# Fitting a nanobody to a helical face of a DUF4325 protein

The site on this DUF4325 domain-containing protein from Bacteroidota posed a problem of mixed chemistry. Its helices displayed aromatic and aliphatic side chains among glutamates and lysines, so a binder had to cover greasy surface while leaving the charged groups either paired or in water.

Target sequence: MEIKYKINIAKDFSPYPAGRYRTEGKTSGEVFLYDHLMAKLTAAIYENVLLEVDLTGMNGYPSSFISGSFGKFSYELGKLIGKKEASNLLLKHISFVCSDSNAKIKAFQDEINNPITKK

Starting nanobody: QVQLVESGGGMVQPGGSLRLSCAASGFSVSGQFMSWVRRAPGKGPEWVSSIVGVADTTLYADSVKGRFTISRDNAKNTLYLQMNSLKPEDTALYYCAKFNADGRGIYMDWGQGTQVTVSS

A model of the two together, with the target as the first chain:
């Protein structure tokens, strides 16, 4: 599957994202979801291509940020097509890469597989 | 304005077949993320099948794999569900849905549903 879309969170958004909701700040998961992730991830799914998400250079990866972005997308899609089907579809179209930590990749993948069920 | 109108439901004996149609208006079905979802009496919604994107990638719930086929006709702007080898547990109200992910969030547009009843 071709990589057509790319995001580097540190470079394109923030090296120290924090918070879940837009009301918590400009570097929150919800801001990232609406302003960066949603368009590229939906395009990748619709075009049957990969979105590469490069986690290199992040100074932290708080659970609130991951939950409010990738988790929120997975949770909402899961309500519509089932939790397992949603995670499988998303992970089919996302390629996480990180040159400085395998733990970052796992944290993002884990949240997609089991999103926190907060509103 | 997005509208989805399902048809083709009815009563059928176990082992029978039905084809459901969903006529779409207000958007083109081509390249979209569209789904069939069903609701059995007294139960919550259960996802059945989706057709996704320009490649028409198809997805099926385990309970219907090999028996149901999702498709669309872009010229007629219509989504289909071919249901073969029907079982009593397939009895439900079947909805056509369009997936959306935009500035308003992640949500579906729904039709009104068409009833499928499988009884001996």
């Amino acid at each position: 599957m071709e990589i057509k879309y790319k995001i580097n969170i540190a470079k394109d958004f923030s090296p120290y994202p924090a918070g879940r909701y837009r009301t918590e700040g400009k570097t929150s998961g919800e801001v990232f979801l609406y302003d960066h992730l949603m368009a590229k991830l939906t395009a990748a799914i619709y075009e049957n291509v990969l979105l590469e998400v490069d986690l290199t250079g992040m100074n932290g990866y708080p659970s609130s940020f991951i939950s409010g972005s990738f988790g929120k997308f997975s949770y909402e899609l899961g309500k519509l097509i089932g939790k397992k089907e949603a995670s499988n579809l998303l992970l089919k179209h996302i390629s996480f890469v990180c040159s400085d930590s395998n733990a970052k990749i796992k944290a993002f993948q884990d949240e997609i597989n089991n999103p926190i069920t907060k509103k | 304005q997005v509208q989805l109108v399902e048809s083709g439901g009815g009563m059928v004996q176990p082992g029978g077949s039905l084809r459901l149609s969903c006529a779409a208006s207000g958007f083109s079905v081509s390249g979209q993320f569209m789904s069939w979802v069903r609701r059995a009496p007294g139960k919550g919604p259960e996802w059945v099948s989706s057709i996704v994107g320009v490649a028409d990638t198809t997805l099926y719930a385990d309970s219907v794999k090999g028996r149901f086929t999702i498709s669309r006709d872009n010229a007629k702007n219509t989504l289909y569900l071919q249901m073969n080898s029907l079982k009593p547990e397939d009895t439900a109200l079947y909805y056509c849905a369009k997936f959306n992910a935009d500035g308003r969030g992640i949500y579906m547009d729904w039709g009104q549903g068409t009833q499928v009843t499988v009884s001996s």

Every structure and every effect on binding here came from computation, not experiment. Residues were numbered sequentially along each chain, not by an antibody scheme. Each design was made from the best one so far, called the template.

## 1. Gly105Leu

Binder Gly105, in CDR3, grazed target Tyr34 and Met38. Introducing Gly105Leu gave a large decline in predicted binding, and the template was kept. Leucine only brushed Tyr34, and binder Phe99 lost its backbone hydrogen bond to target Tyr46. The loop may have needed glycine's small size or backbone freedom.

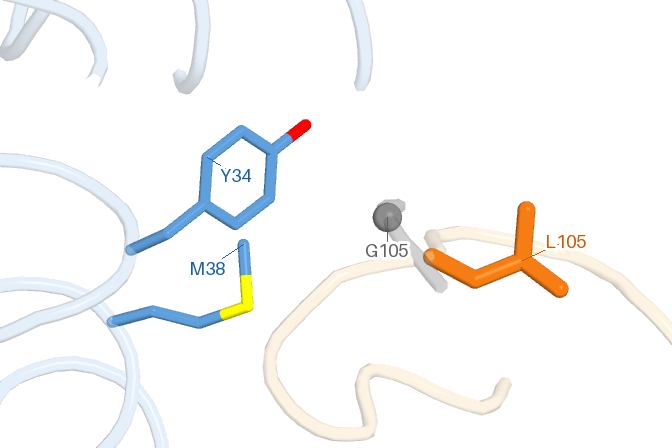
Gly105Leu near target Tyr34 and Met38, with the old side chain in gray, the new one in orange and target residues in blue. The close-ups each come from a single predicted structure, whose polar contacts are dashed; some don't hold up in repeat predictions, and the text doesn't count them.

## 2. Phe33Trp

Binder Phe33, in CDR1, lay against target Tyr46, Leu77, Ile81 and Leu89. The Phe33Trp variant was entered as a severely impaired binder in the prediction, and was dropped. Tryptophan kept those partners and added target Ile45, but binder Phe99 lost its hydrogen bond to Tyr46, and binder Asp62 came near the like charge of target Glu85. The larger ring probably shifted the binder on the helices.

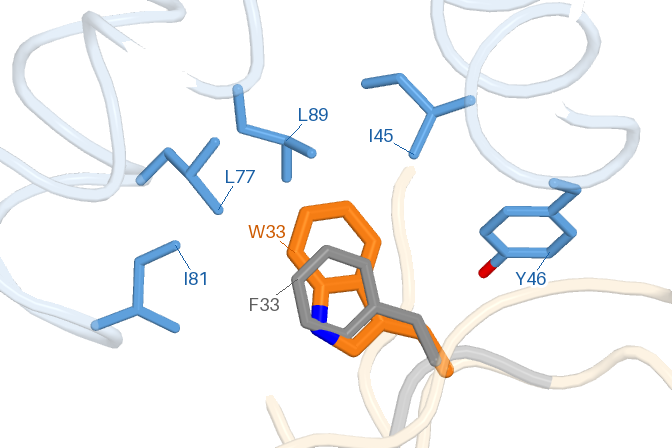
Phe33Trp with target Ile45, Tyr46, Leu77, Ile81 and Leu89.

## 3. Val29Ile

Binder Val29, in CDR1, had no lasting contact with the target. The computed verdict on Val29Ile was improved binding, and this design became the template. Isoleucine made no lasting contact either, so the contacts did not explain the gain. Better packing within the nanobody was one possibility.

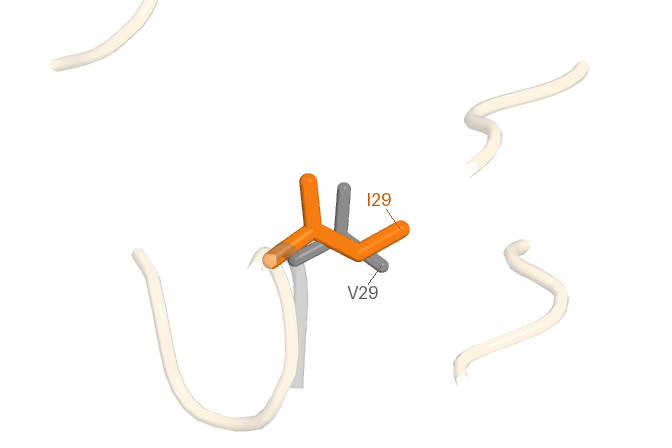
Val29Ile, with no target residue close enough to be drawn.

## 4. Ala101Met

Binder Ala101, in CDR3, rested on target Met38 and Phe73. Ala101Met had essentially no effect on predicted binding and was not adopted. Methionine reached target Thr42, Tyr46 and Phe73. Among several shifts nearby, binder Phe99 gained target Ile81 but lost Phe73 and Leu77, suggesting that the two large side chains competed for space.

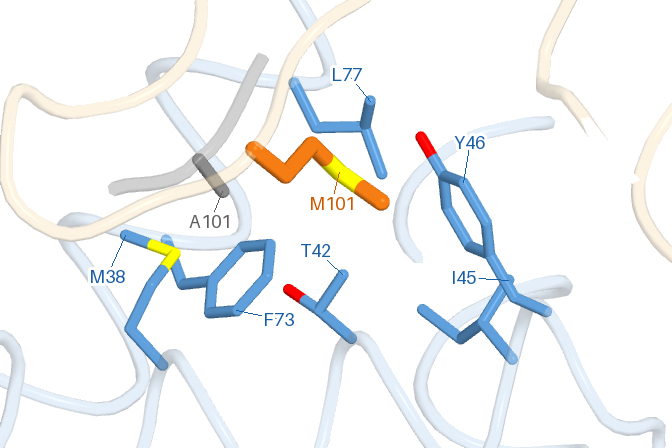
Ala101Met with target Met38, Thr42, Ile45, Tyr46, Phe73 and Leu77.

## 5. Val54Ile

Binder Val54, in CDR2, shared a backbone-to-backbone hydrogen bond with target Tyr46 and leaned on target Glu47. With Val54Ile installed, the nanobody was modelled as an equivalent binder, and valine stayed. Isoleucine kept both interactions, and its extra carbon apparently added little to a largely main-chain contact.

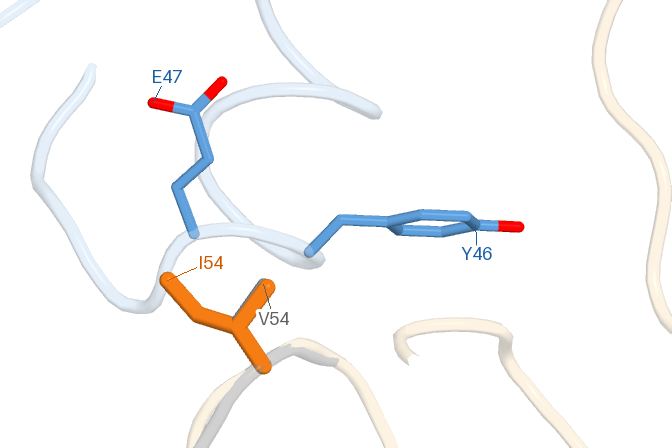
Val54Ile with target Tyr46 and Glu47.

## 6. Gly53Ser

Binder Gly53, in CDR2, lightly touched target Tyr46. With Gly53Ser, the binder was expected to bind less tightly, so the template stood. Serine pressed against target Tyr46 and Asn48, and binder Ala55 also met Asn48. The added contacts did not account for the loss, although a side chain here might have strained the loop in this template.

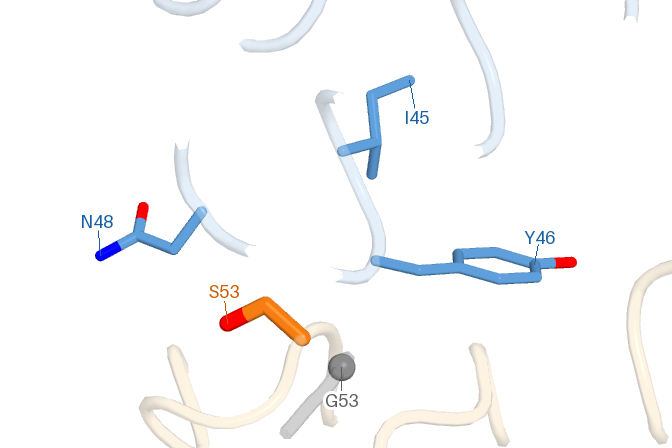
Gly53Ser with target Ile45, Tyr46 and Asn48.

## 7. Phe99Val

Binder Phe99, in CDR3, made a backbone hydrogen bond to target Tyr46 and covered target Phe73, Leu77 and Leu80. Introducing Phe99Val brought an improvement in predicted binding, and the substitution joined the template.

Valine kept the hydrogen bond but gave up the ring's packing. Binder Ile106 now reached target Leu77 and binder Ala55 met target Asn48, while binder Ala101 left target Met38 and Phe73. The smaller residue may have let the loops settle more comfortably against the helices.

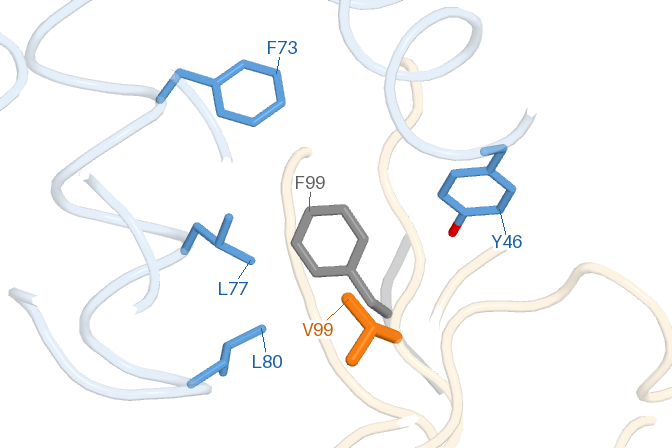
Phe99Val with target Tyr46, Phe73, Leu77 and Leu80.

## 8. Thr57Arg

Binder Thr57, in CDR2, just reached target Lys92. The entry for Thr57Arg was a greatly impaired binder by prediction, and threonine was retained. Arginine hydrogen-bonded to target Asn48 and His93 and lay along target Leu89, Lys92 and His93. It also put a positive charge beside Lys92, and binder Ala101 lost target Thr42. Repulsion and bulk plausibly outweighed the new bonds.

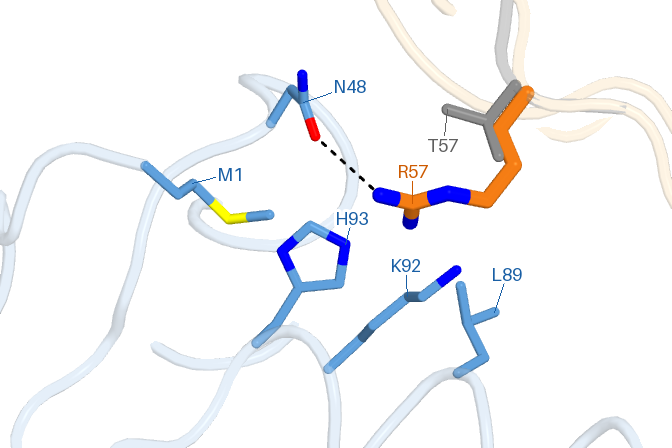
Thr57Arg with target Met1, Asn48, Leu89, Lys92 and His93.

## 9. Val54Ile

In the template carrying Val99, binder Val54 still bonded to the backbone of target Tyr46 and touched target Glu47. The predicted verdict on Val54Ile was unchanged binding, and it was set aside. Isoleucine again reproduced valine's contacts, so either branched side chain seemed adequate.

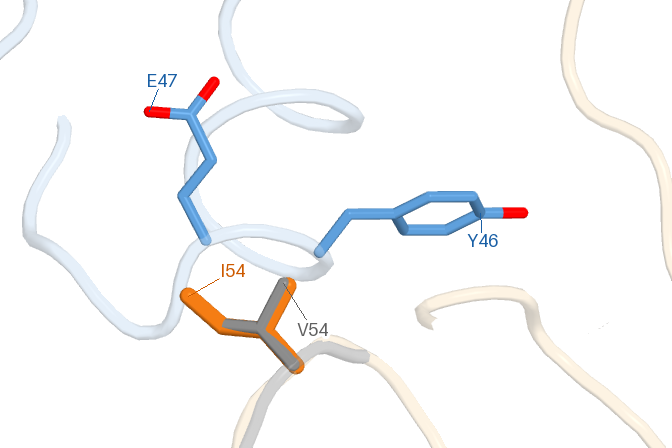
Val54Ile beside target Tyr46 and Glu47.

## 10. Leu59His

Binder Leu59, in CDR2, skimmed target Ile81, Glu85 and Leu89. Leu59His sharply weakened predicted binding and was discarded. Histidine formed a hydrogen bond to Glu85 but no longer touched the two aliphatic residues. That bond, made in competition with water, probably could not repay the loss of nonpolar cover.

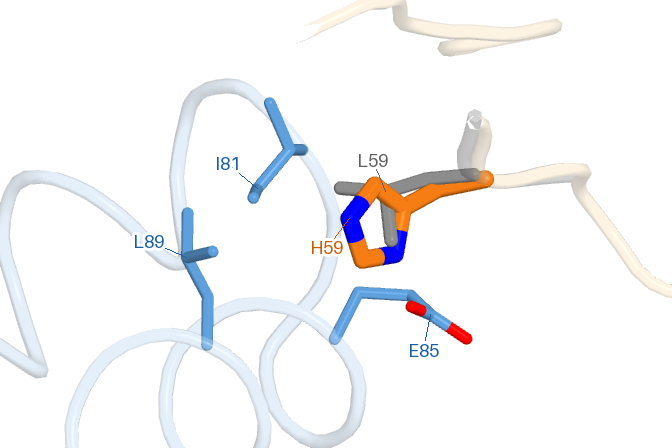
Leu59His with target Ile81, Glu85 and Leu89.

## 11. Tyr107Arg

Binder Tyr107, in CDR3, made glancing contact with target Leu80. With Tyr107Arg installed, the design was computed to be an equivalent binder, and the template did not change. Arginine found no stable partner on the target, while binder Ile106 picked up Leu80. Tolerance of so different a residue suggested that this position contributed little directly.

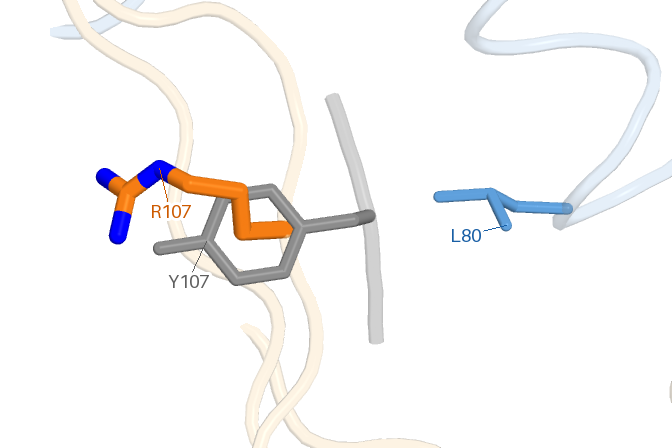
Tyr107Arg with target Leu80.

## 12. Gly105Tyr

Binder Gly105 still sat at the fringe of target Tyr34 and Met38. With Gly105Tyr, the binder was expected to bind far less tightly, and glycine stayed. The new ring only grazed Tyr34, and binder Ile106 lost target Glu76. Like leucine, tyrosine gained no real packing and cost a contact elsewhere in CDR3, consistent with a distorted loop.

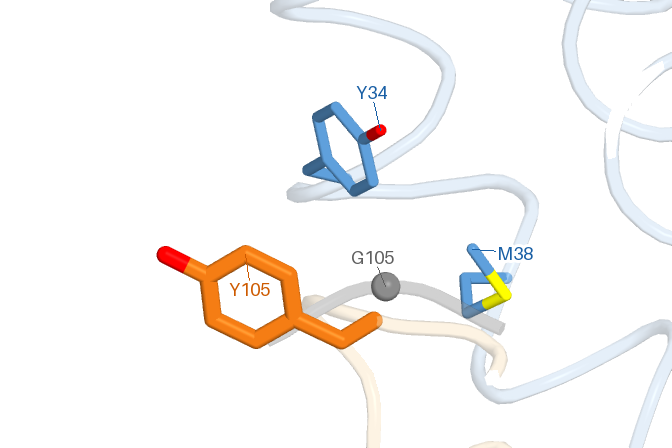
Gly105Tyr with target Tyr34 and Met38.

## 13. Ala101Met

With valine at binder position 99, binder Ala101 rested on target Thr42. Introducing Ala101Met yielded an improvement in predicted binding, and this design became the template. Methionine made a backbone hydrogen bond to Thr42 and packed against target Thr42, Tyr46, Phe73 and Leu77.

Only Phe99Val distinguished this design from design 4, so the benefit depended on that substitution. The flexible, nonpolar methionine probably filled room over Phe73 and Leu77 that the phenyl ring had vacated.

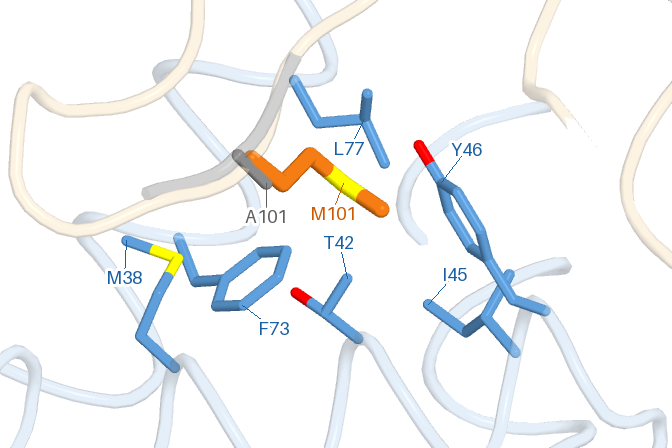
Ala101Met among target Met38, Thr42, Ile45, Tyr46, Phe73 and Leu77.

## 14. Gly53Ser

Binder Gly53 remained in faint contact with target Tyr46. The Gly53Ser variant was entered as an equivalent binder in the prediction and was not carried forward. Serine and binder Val52 both settled against Tyr46, while binder Met101 lost target Leu77. Unlike in design 6, serine did not press on target Asn48, which may be why it was tolerated.

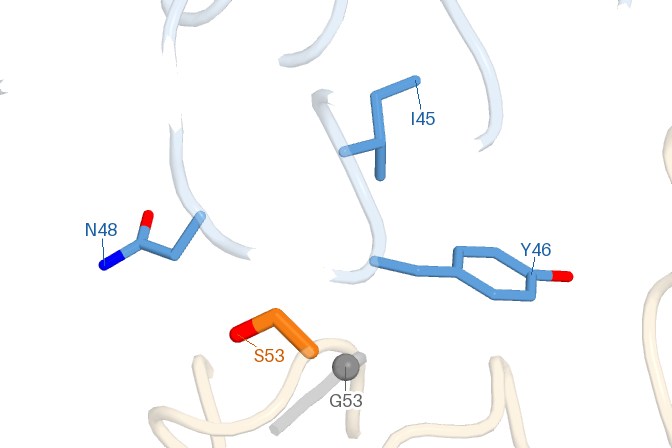
Gly53Ser beside target Ile45, Tyr46 and Asn48.

## 15. Ala55Asn

Binder Ala55, in CDR2, sat against target Asn48. The modelled verdict on Ala55Asn was unchanged binding, and alanine was kept. Asparagine held the same contact without adding a hydrogen bond. Binder Val52 gained packing on target Tyr46 as binder Val99 lost its hydrogen bond to that residue, and the two effects perhaps cancelled.

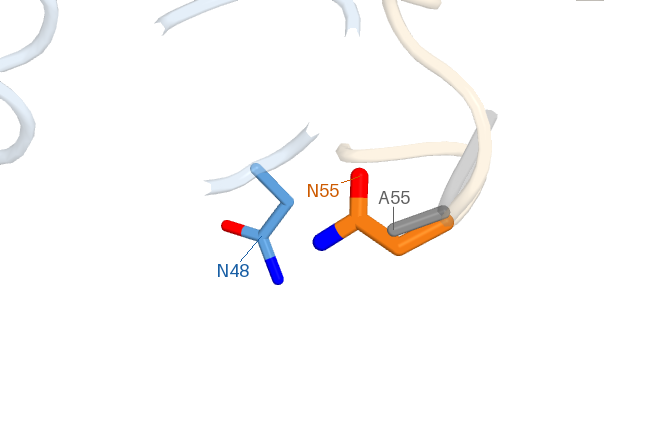
Ala55Asn with target Asn48.

## 16. Gly103Asp

Binder Gly103, in CDR3, brushed target Tyr34. Gly103Asp had no appreciable effect on predicted binding, and the template stood. Aspartate touched Tyr34 just as lightly, and binder Met101 lost its backbone hydrogen bond to target Thr42. The carboxylate probably stayed in water.

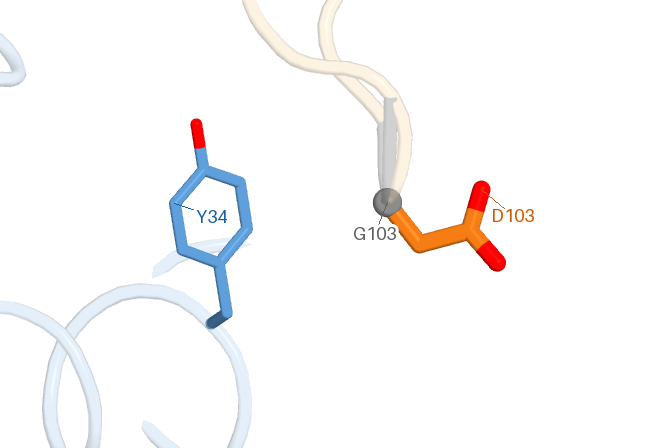
Gly103Asp with target Tyr34.

## The resulting nanobody

The best design was Val29Ile+Phe99Val+Ala101Met. It was predicted to bind far better than the starting nanobody, and its interface was modelled with confidence.

Final sequence: QVQLVESGGGMVQPGGSLRLSCAASGFSISGQFMSWVRRAPGKGPEWVSSIVGVADTTLYADSVKGRFTISRDNAKNTLYLQMNSLKPEDTALYYCAKVNMDGRGIYMDWGQGTQVTVSS

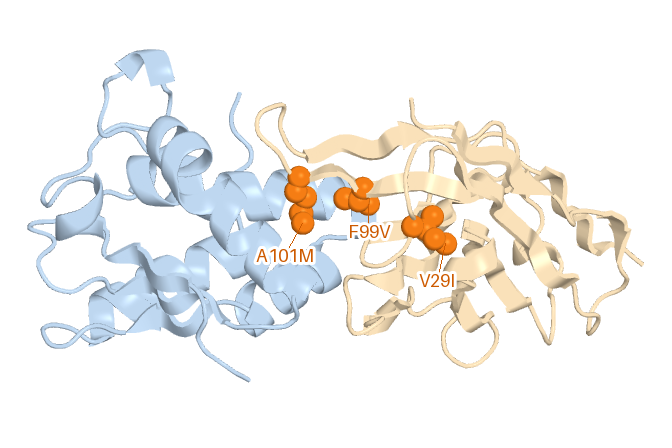
The whole final complex, with the target in pale blue, the binder in pale orange and the side chains of Val29Ile+Phe99Val+Ala101Met as orange spheres.

## What this target wanted from a binder

The predictions favored well-fitted nonpolar cover for the helices. Binder Phe33 covered target Tyr46, Leu77, Ile81 and Leu89, while binder Ile106 spanned target Met38, Phe73, Glu76 and Leu77. Binder Trp47 and Met108 met target Leu80. In CDR3, the preferred pairing was a compact valine at 99 with a long, flexible methionine at 101. Isoleucine was favored at binder position 29, away from the contact surface.

The polar anchors were backbone hydrogen bonds from binder Val54 and Val99 to target Tyr46 and from binder Met101 to target Thr42, along with a salt bridge between binder Asp62 and target Lys84. Binder positions 54, 55, 103 and 107 accepted the alternatives tried without gain, and serine at 53 was neutral at best.

On the binder, the predictions argued against bulky replacements for Gly105, tryptophan at 33, histidine in place of Leu59, and arginine at 57 beside target Lys92. They favored side chains that suited their neighbors over those that merely touched more of the target.